Side-chain swaps in a minibinder against ribosomal protein uL24

The binder covers a patch of the bacterial large ribosomal subunit protein uL24 made of several strands, a short helix and a loop. Isoleucine, methionine and proline give this surface its nonpolar character, while arginines, lysines and a couple of aspartates supply charge. The binder, a 93-residue miniprotein, meets it with its first two helices.

Target sequence: MRLRVGDRVKVITGKDVGQVSRISRVIPKMNKVIVEGVNTARRHQRPQSGTMQGGIIDKDMPIDASNVMIVCEECGPTKVGKRFDDRGKHRVCRKCGGDL

Starting binder sequence: SPVEEAVFMAFYLVLIDKVDAVPDEADRARADELATELLEHIAEYSELFVKKHGGGEKSDEEMFAILEDVAEETGDKEFAATLKEFMEILANN

Here is the predicted structure of the unmutated complex.
């Protein structure tokens, strides 16, 4: 998984196409990401700790990592490249070579 | 598979509901990290989780019992330790 928590991404397919937001979780083994405010679902929350309060709350559901592209500040949506230097391997924008 | 994905989503909802309910900010942040690790273990053992889940609606207690069962059956010490710390945070809040 080349995407990381905190990355700004644009949704490139599906019902939320065009949304730009931040990754809150990555699940590499499932190739899934959770993106803030994207693929939300309304759920009935059960009462907790003996309280009688429950309700409908929104949960951001996982989406396929292939459904998003990282946003380069200079180039917009871009693919992730890799560069090896004296500081090790790090991610770069494949359009401009800038750090991601 | 659709079945593995459905079981994964069920565990995602249970774990994230528990994280969101933790009142202390520092504990909630740690629980969040542990939940993500647990989800990776669930994905790793997805076929076993499907088998143990068996289908249908499960209570939170039943879902946690499945997590404990899989951690024991696999002998995965990292999974077991992650689950233990997660449950300790929930118990303390």
């Amino acid at each position: 998984m080349r995407l990381r928590v905190g990355d700004r991404v644009k949704v490139i397919t599906g019902k939320d196409v065009g949304q730009v937001s931040r990754i809150s979780r990555v699940i590499p083994k499932m190739n899934k990401v959770i993106v803030e405010g994207v693929n939300t679902a309304r759920r009935h929350q059960r009462p907790q700790s003996g309280t009688m309060q429950g309700g409908i709350i929104d949960k951001d559901m996982p989406i396929d990592a292939s459904n998003v592209m990282i946003v380069c500040e200079e180039c917009g949506p871009t693919k992730v490249g890799k560069r090896f230097d004296d500081r090790g391997k790090h991610r770069v924008c494949r359009k401009c070579g800038g750090d991601l | 598979s659709p079945v593995e994905e459905a079981v994964f989503m069920a565990f995602y909802l249970v774990l994230i509901d528990k994280v969101d309910a933790v009142p202390d900010e520092a504990d909630r942040a740690r629980a969040d990290e542990l939940a993500t690790e647990l989800l990776e273990h669930i994905a790793e053992y997805s076929e076993l989780f499907v088998k143990k889940h068996g289908g249908g609606e499960k209570s939170d207690e039943e879902m946690f019992a499945i997590l404990e069962d899989v951690a024991e059956e696999t002998g995965d010490k990292e999974f077991a330790a992650t689950l233990k710390e997660f449950m300790e945070i929930l118990a303390n809040n």

All structures here are computed models, and every effect on binding is an estimate that no experiment has checked. Each variant makes one swap in the parent, meaning the best design so far, and is compared with that parent.

Q: What does Y12M, in the binder's first helix, do?

A: The predicted effect is strongly negative, and the starting design remains the parent. Y12 lies against target I34, D60, M61 and P62 and forms a hydrogen bond to the backbone of that D60. With methionine, the binder cannot be placed reliably on the target, so there are no new contacts to compare. Methionine has neither a broad ring nor a hydroxyl, and the loss of either or both may be responsible.

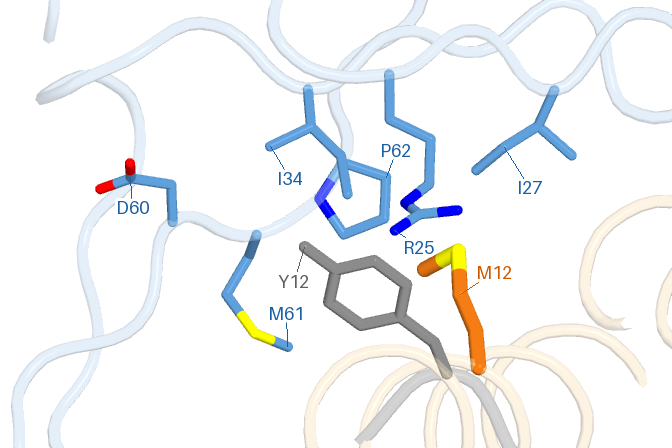
Y12M with the old side chain in gray, the new one in orange, and target R25, I27, I34, D60, M61 and P62 in blue. These views use one predicted model apiece and draw its polar contacts as dashes; a bond that most other predictions lack is treated as absent in the text.

Q: How does I16E, one turn along the same helix, fare?

A: This swap also has a strongly negative predicted effect and is dropped. I16 rests against target R25, whereas the glutamate variant yields no trustworthy model of the complex. An acid might seem a natural partner for arginine, but it also removes nonpolar surface and adds charge near the binder's own D17 and D20. Those costs may outweigh any attraction.

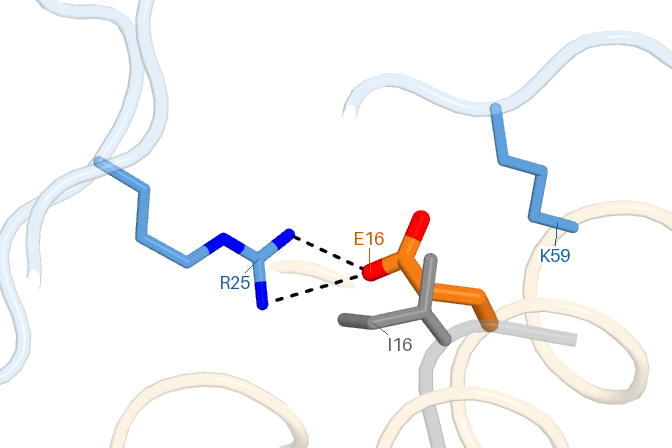
I16E shown with target R25 and K59.

Q: What about L13M, also in the first helix?

A: The predicted effect is neutral, so leucine stays. L13 touches target R43 and M61. Methionine keeps both and reaches target K59 as well, while binder E44 loses contact with target K29. The two side chains are similar in size and nonpolar character, which probably lets them do the same job.

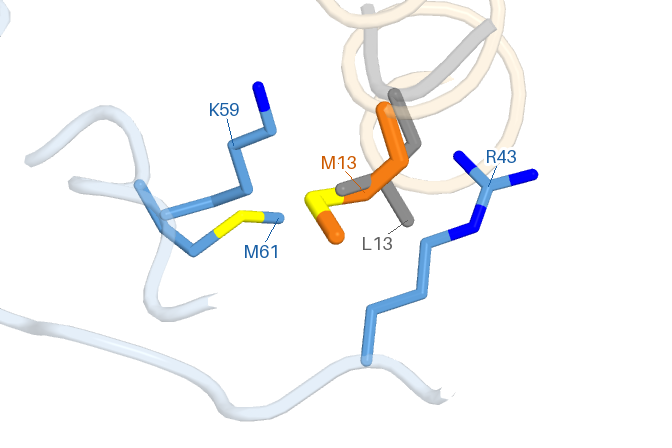
L13M shown with target R43, K59 and M61.

Q: What happens with methionine at binder position 16, I16M?

A: Predicted binding is essentially unchanged, and the parent keeps isoleucine. Methionine leans on target R25 just as isoleucine does. Set beside the glutamate result, this suggests that an uncharged, aliphatic side chain suits the position, whether branched or straight.

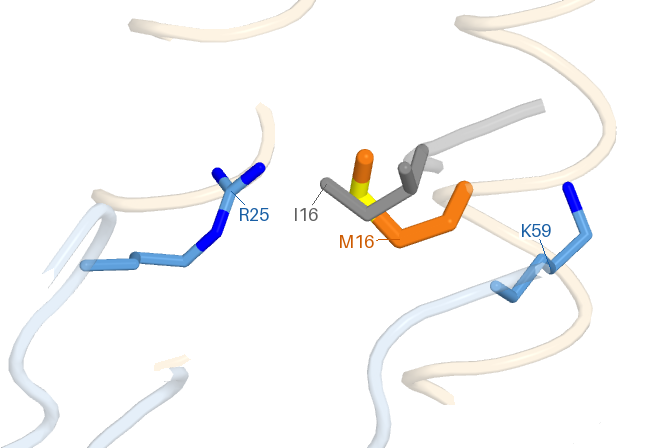
I16M beside target R25 and K59.

Q: How does an acid at binder position 13, L13E, compare?

A: It comes out neutral in the prediction and is not carried forward. Glutamate turns leucine's contact with target R43 into a salt bridge and still touches target M61. Meanwhile, the bridge between binder D20 and target K59 disappears. One charge pair may simply be making up for the other.

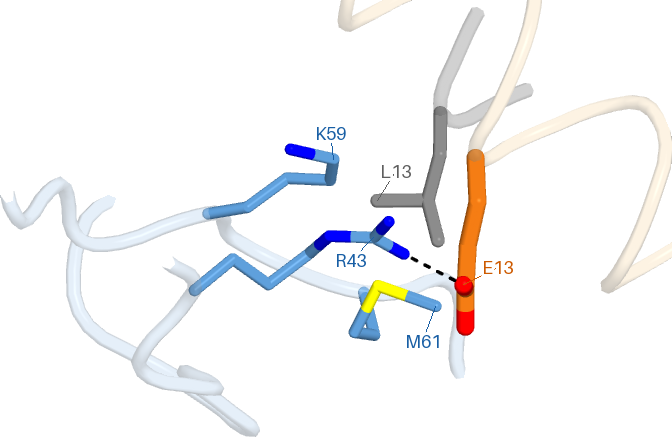
L13E with target R43, K59 and M61.

Q: What comes of M9N, earlier in the first helix?

A: The predicted effect is positive, and this variant becomes the parent. M9 sits against target P62, while the shorter, polar asparagine touches target M61. On the binder's second helix, E40 takes over from E44 in contacting target K29. A smaller side chain may let the helices settle differently, though the contacts alone do not establish the cause.

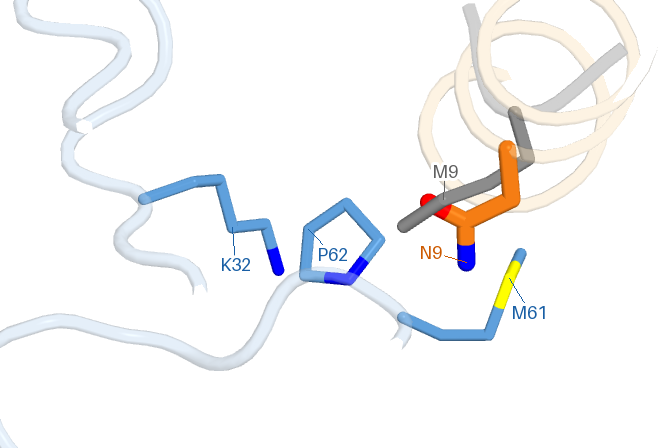
M9N with target K32, M61 and P62.

Q: With N9 in place, what does L13M do?

A: Again the prediction hardly moves, and leucine is retained. In this parent, L13 contacts target K59 and M61. Methionine contacts target R43 and M61, and binder D17 also comes up against R43. Every side chain tried at position 13 keeps M61, while the choice of basic neighbor seems to matter little.

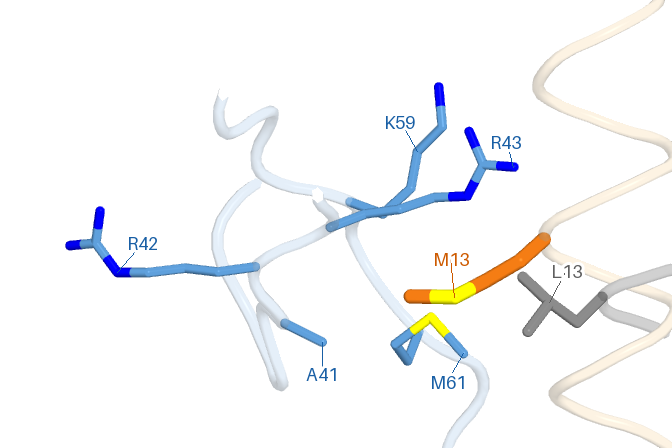
L13M with target A41, R42, R43, K59 and M61.

Q: What is the result of E40N, in the binder's second helix?

A: The swap has a positive predicted effect and joins M9N in the parent. E40 lies against target K29. Asparagine instead meets target I27, and binder A43 picks up contact with K29. Giving up an acid near a lysine might look costly, but E40 makes no salt bridge there. The gain may reflect how this stretch of helix fits in this particular parent.

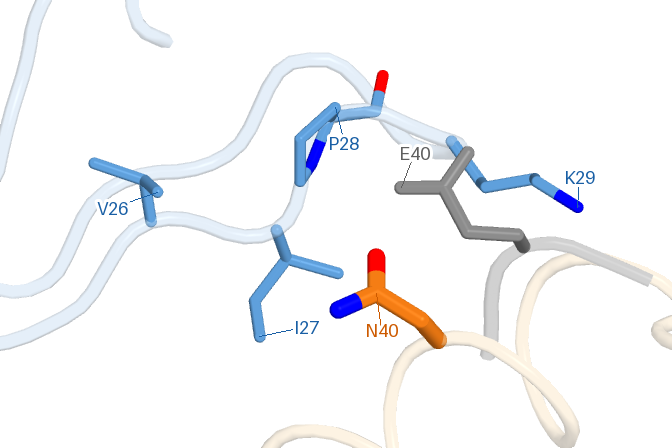
E40N with target V26, I27, P28 and K29.

Q: What does an aromatic ring at binder position 16, I16F, bring?

A: Its predicted effect is negative, so isoleucine stays. Phenylalanine still touches target R25, but the hydrogen bond from binder T36 to that arginine is lost. Since flexible methionine is tolerated here, the rigid, bulky ring may be nudging R25 away from its other partner.

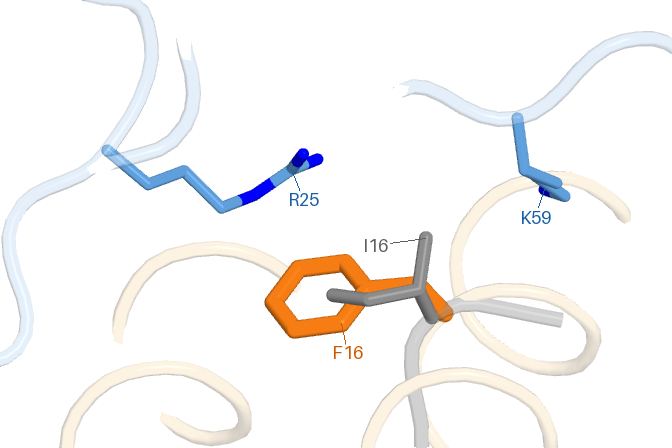
I16F beside target R25 and K59.

Q: How does A43G, in the second helix, turn out?

A: The effect is predicted to be positive, and G43 passes into the parent. Alanine rests on target K29 and M30, which glycine only grazes. Binder N40 gains a hydrogen bond to the backbone of K29, while binder I16 loses contact with target R25. Glycine usually costs a helix some stability, but removing the methyl group may let this one approach closely enough for the new bond.

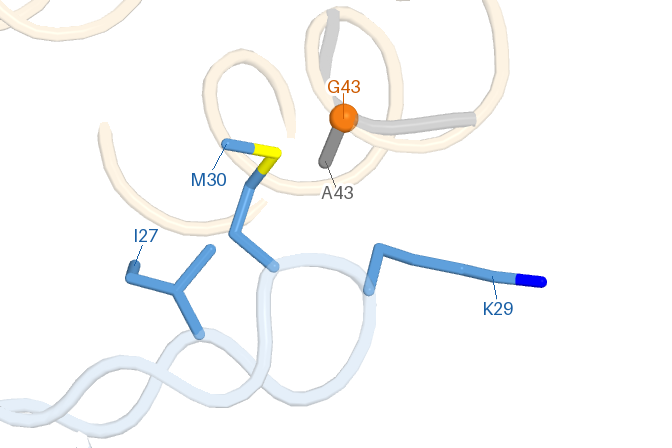
A43G with target I27, K29 and M30.

Q: What about T36Y, earlier in that helix?

A: Here the predicted effect is negative, and the swap is set aside. T36 both touches target R25 and hydrogen bonds to it. Tyrosine spreads over target R25 and I27 but gives up that bond, and a backbone hydrogen bond between binder D32 and R25 goes too. As with I16F, a large ring appears to disturb the polar contacts around this arginine.

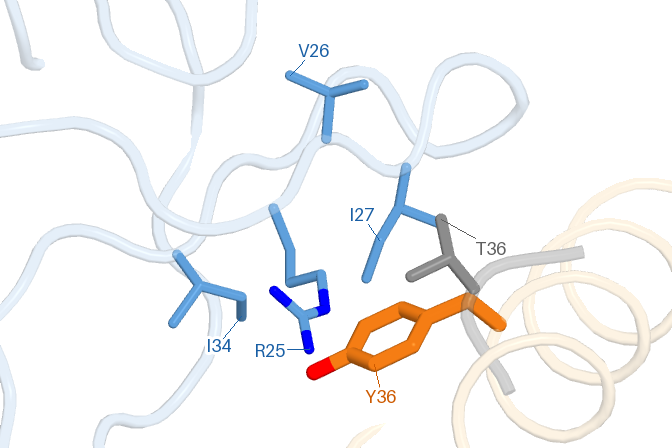
T36Y with target R25, V26, I27 and I34.

Q: What does S59T, in a binder loop, do?

A: No appreciable change in binding is predicted, and serine remains. Neither serine nor threonine makes a lasting contact with the target, so a conservative swap here presumably has little to act on.

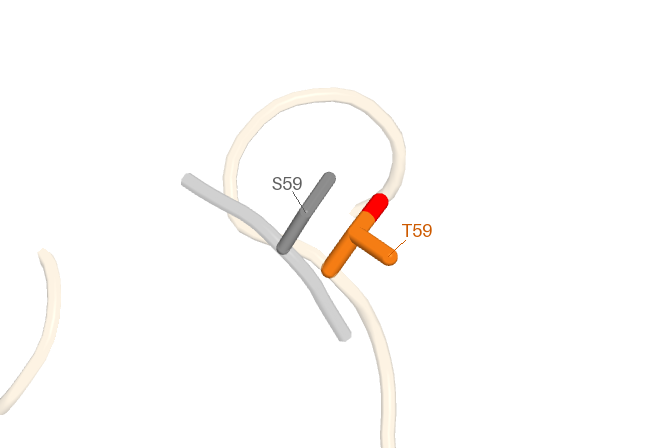
S59T, with no target residue near enough to draw.

Q: What happens when N40E restores glutamate in the current parent?

A: The predicted effect is neutral, and N40 is kept. Both side chains touch target I27 and K29, and both designs have the hydrogen bond to the K29 backbone. Elsewhere, binder F8 gains contact with target K32 and binder I16 with target R25. Binder E5 loses its contact and salt bridge with K32, but also moves clear of the like charge on target D64. Asparagine's earlier advantage thus seems to depend on context: with glycine at position 43, either residue fits.

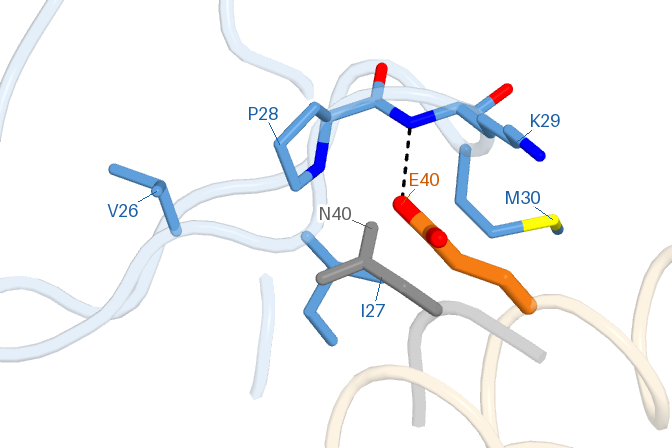
N40E with target V26, I27, P28, K29 and M30.

Q: How does E5D, near the start of the first helix, fare?

A: A positive predicted effect makes this variant the new parent. E5 presses against target K32 and forms a salt bridge with it, while lying near the negative charge of target D64. Aspartate, one carbon shorter, keeps the bridge without the packing. It is still close to D64, so relief from repulsion is not an evident explanation. The shorter chain may hold the bridge with less loss of flexibility.

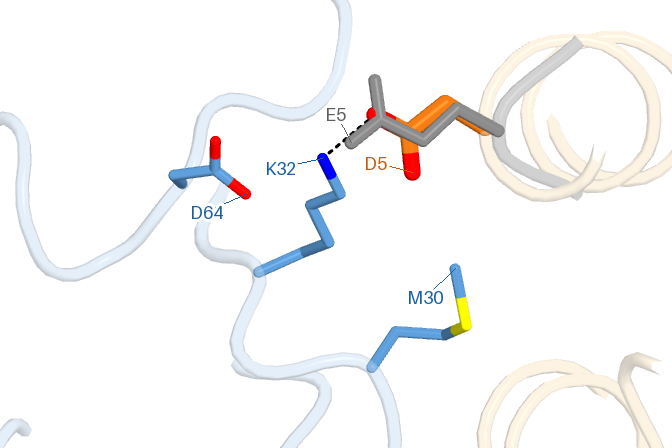
E5D with target M30, K32 and D64.

Q: What follows from D32S, in the binder's second helix?

A: The variant is predicted to be level with the parent, which keeps aspartate. The salt bridge from D32 to target R25 gives way to hydrogen bonds between serine and R25, including one involving backbone. Binder E44 also regains contact with target K29. A small polar partner for the arginine seems able to stand in for a charged one.

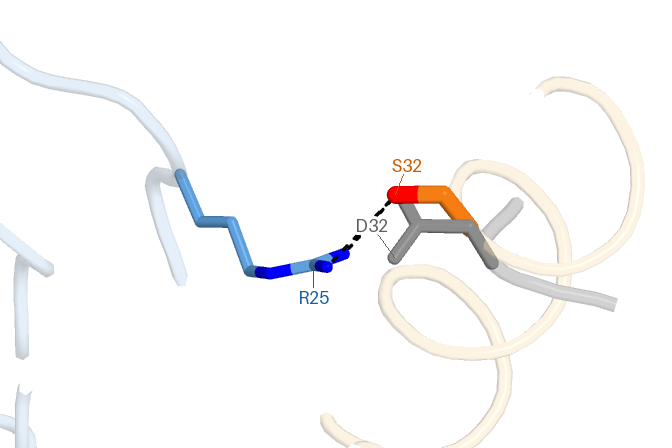
D32S beside target R25.

Q: What does E4W, at the beginning of the first helix, do?

A: The predicted effect is strongly negative, and E4 stays. Glutamate only brushes target M30, whereas tryptophan settles against it. However, binder D5 loses its salt bridge with target K32, along with its closeness to target D64. The large ring may shift this end of the helix, although these contact changes do not fully explain the size of the drop.

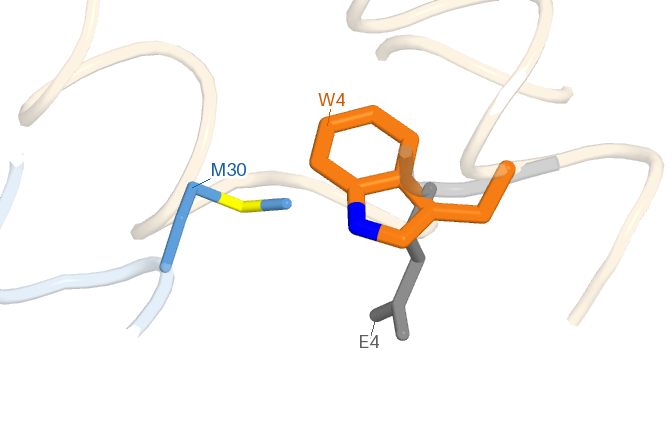
E4W beside target M30.

Q: How does F8Y, one turn further along, compare?

A: The added hydroxyl has a strongly negative predicted effect, so phenylalanine is retained. F8 nestles among target I27, M30 and P62. Tyrosine keeps M30 but trades the other two for target K32. Across the interface, binder Y12 loses its hydrogen bond to the target D60 backbone, binder T36 its bond to target R25, and binder L39 its contact with target I27. The binder's own D60 gains a salt bridge with target R43. A hydroxyl is probably hard to bury in this nonpolar spot, and accommodating it may displace both helices.

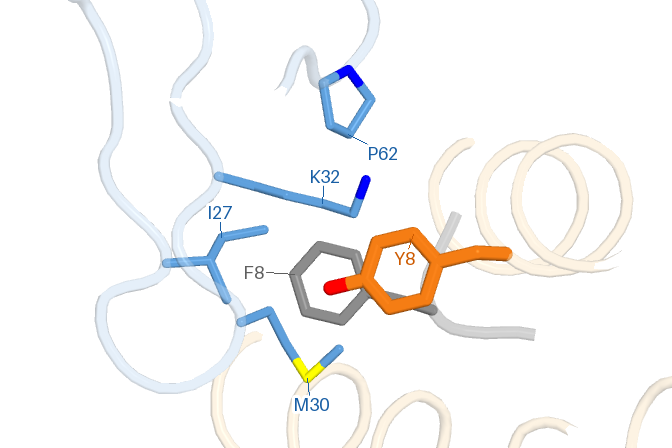
F8Y with target I27, M30, K32 and P62.

Q: Which design is best overall?

A: It is the one carrying E5D, M9N, E40N and A43G. Its predicted binding is far better than that of the starting design, and its interface is modeled with confidence.

Final binder sequence: SPVEDAVFNAFYLVLIDKVDAVPDEADRARADELATELLNHIGEYSELFVKKHGGGEKSDEEMFAILEDVAEETGDKEFAATLKEFMEILANN

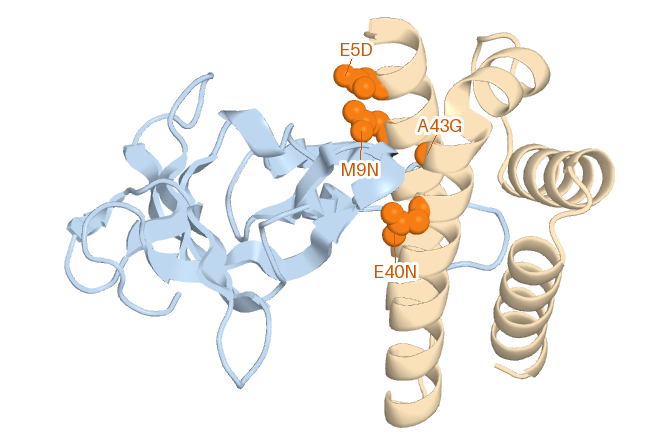
The whole final complex, with the target in pale blue, the binder in pale orange and the side chains that differ from the start as orange spheres.

Q: What does this target want from a binder?

A: The predictions favor an aromatic center on the binder's first helix. F8 covers target I27, M30 and P62, and Y12 spans target I34, M61 and P62 while bonding to the target D60 backbone. Binder L39 adds nonpolar contact with target I27, and binder position 13 touches target M61 whether it holds leucine, methionine or glutamate.

Around that center, the favored design offers polar partners to the target's basic residues. Binder D5 pairs with target K32, binder D17 with target R43 and K59, and binder D20 with K59, though 17 and 20 are not varied here. Target R25 is met by binder T36 and by aspartate or serine at binder position 32. Shorter side chains are favored at several binder positions: aspartate at 5, asparagine at 9 and glycine at 43. With that glycine present, asparagine or glutamate at 40 can bond to the target K29 backbone.

The predictions argue against methionine in place of binder Y12, a hydroxyl on F8, an acid at 16, and bulky rings at 4, 16 or 36. On this surface, they favor side chains that fit while leaving their neighbors' hydrogen bonds intact.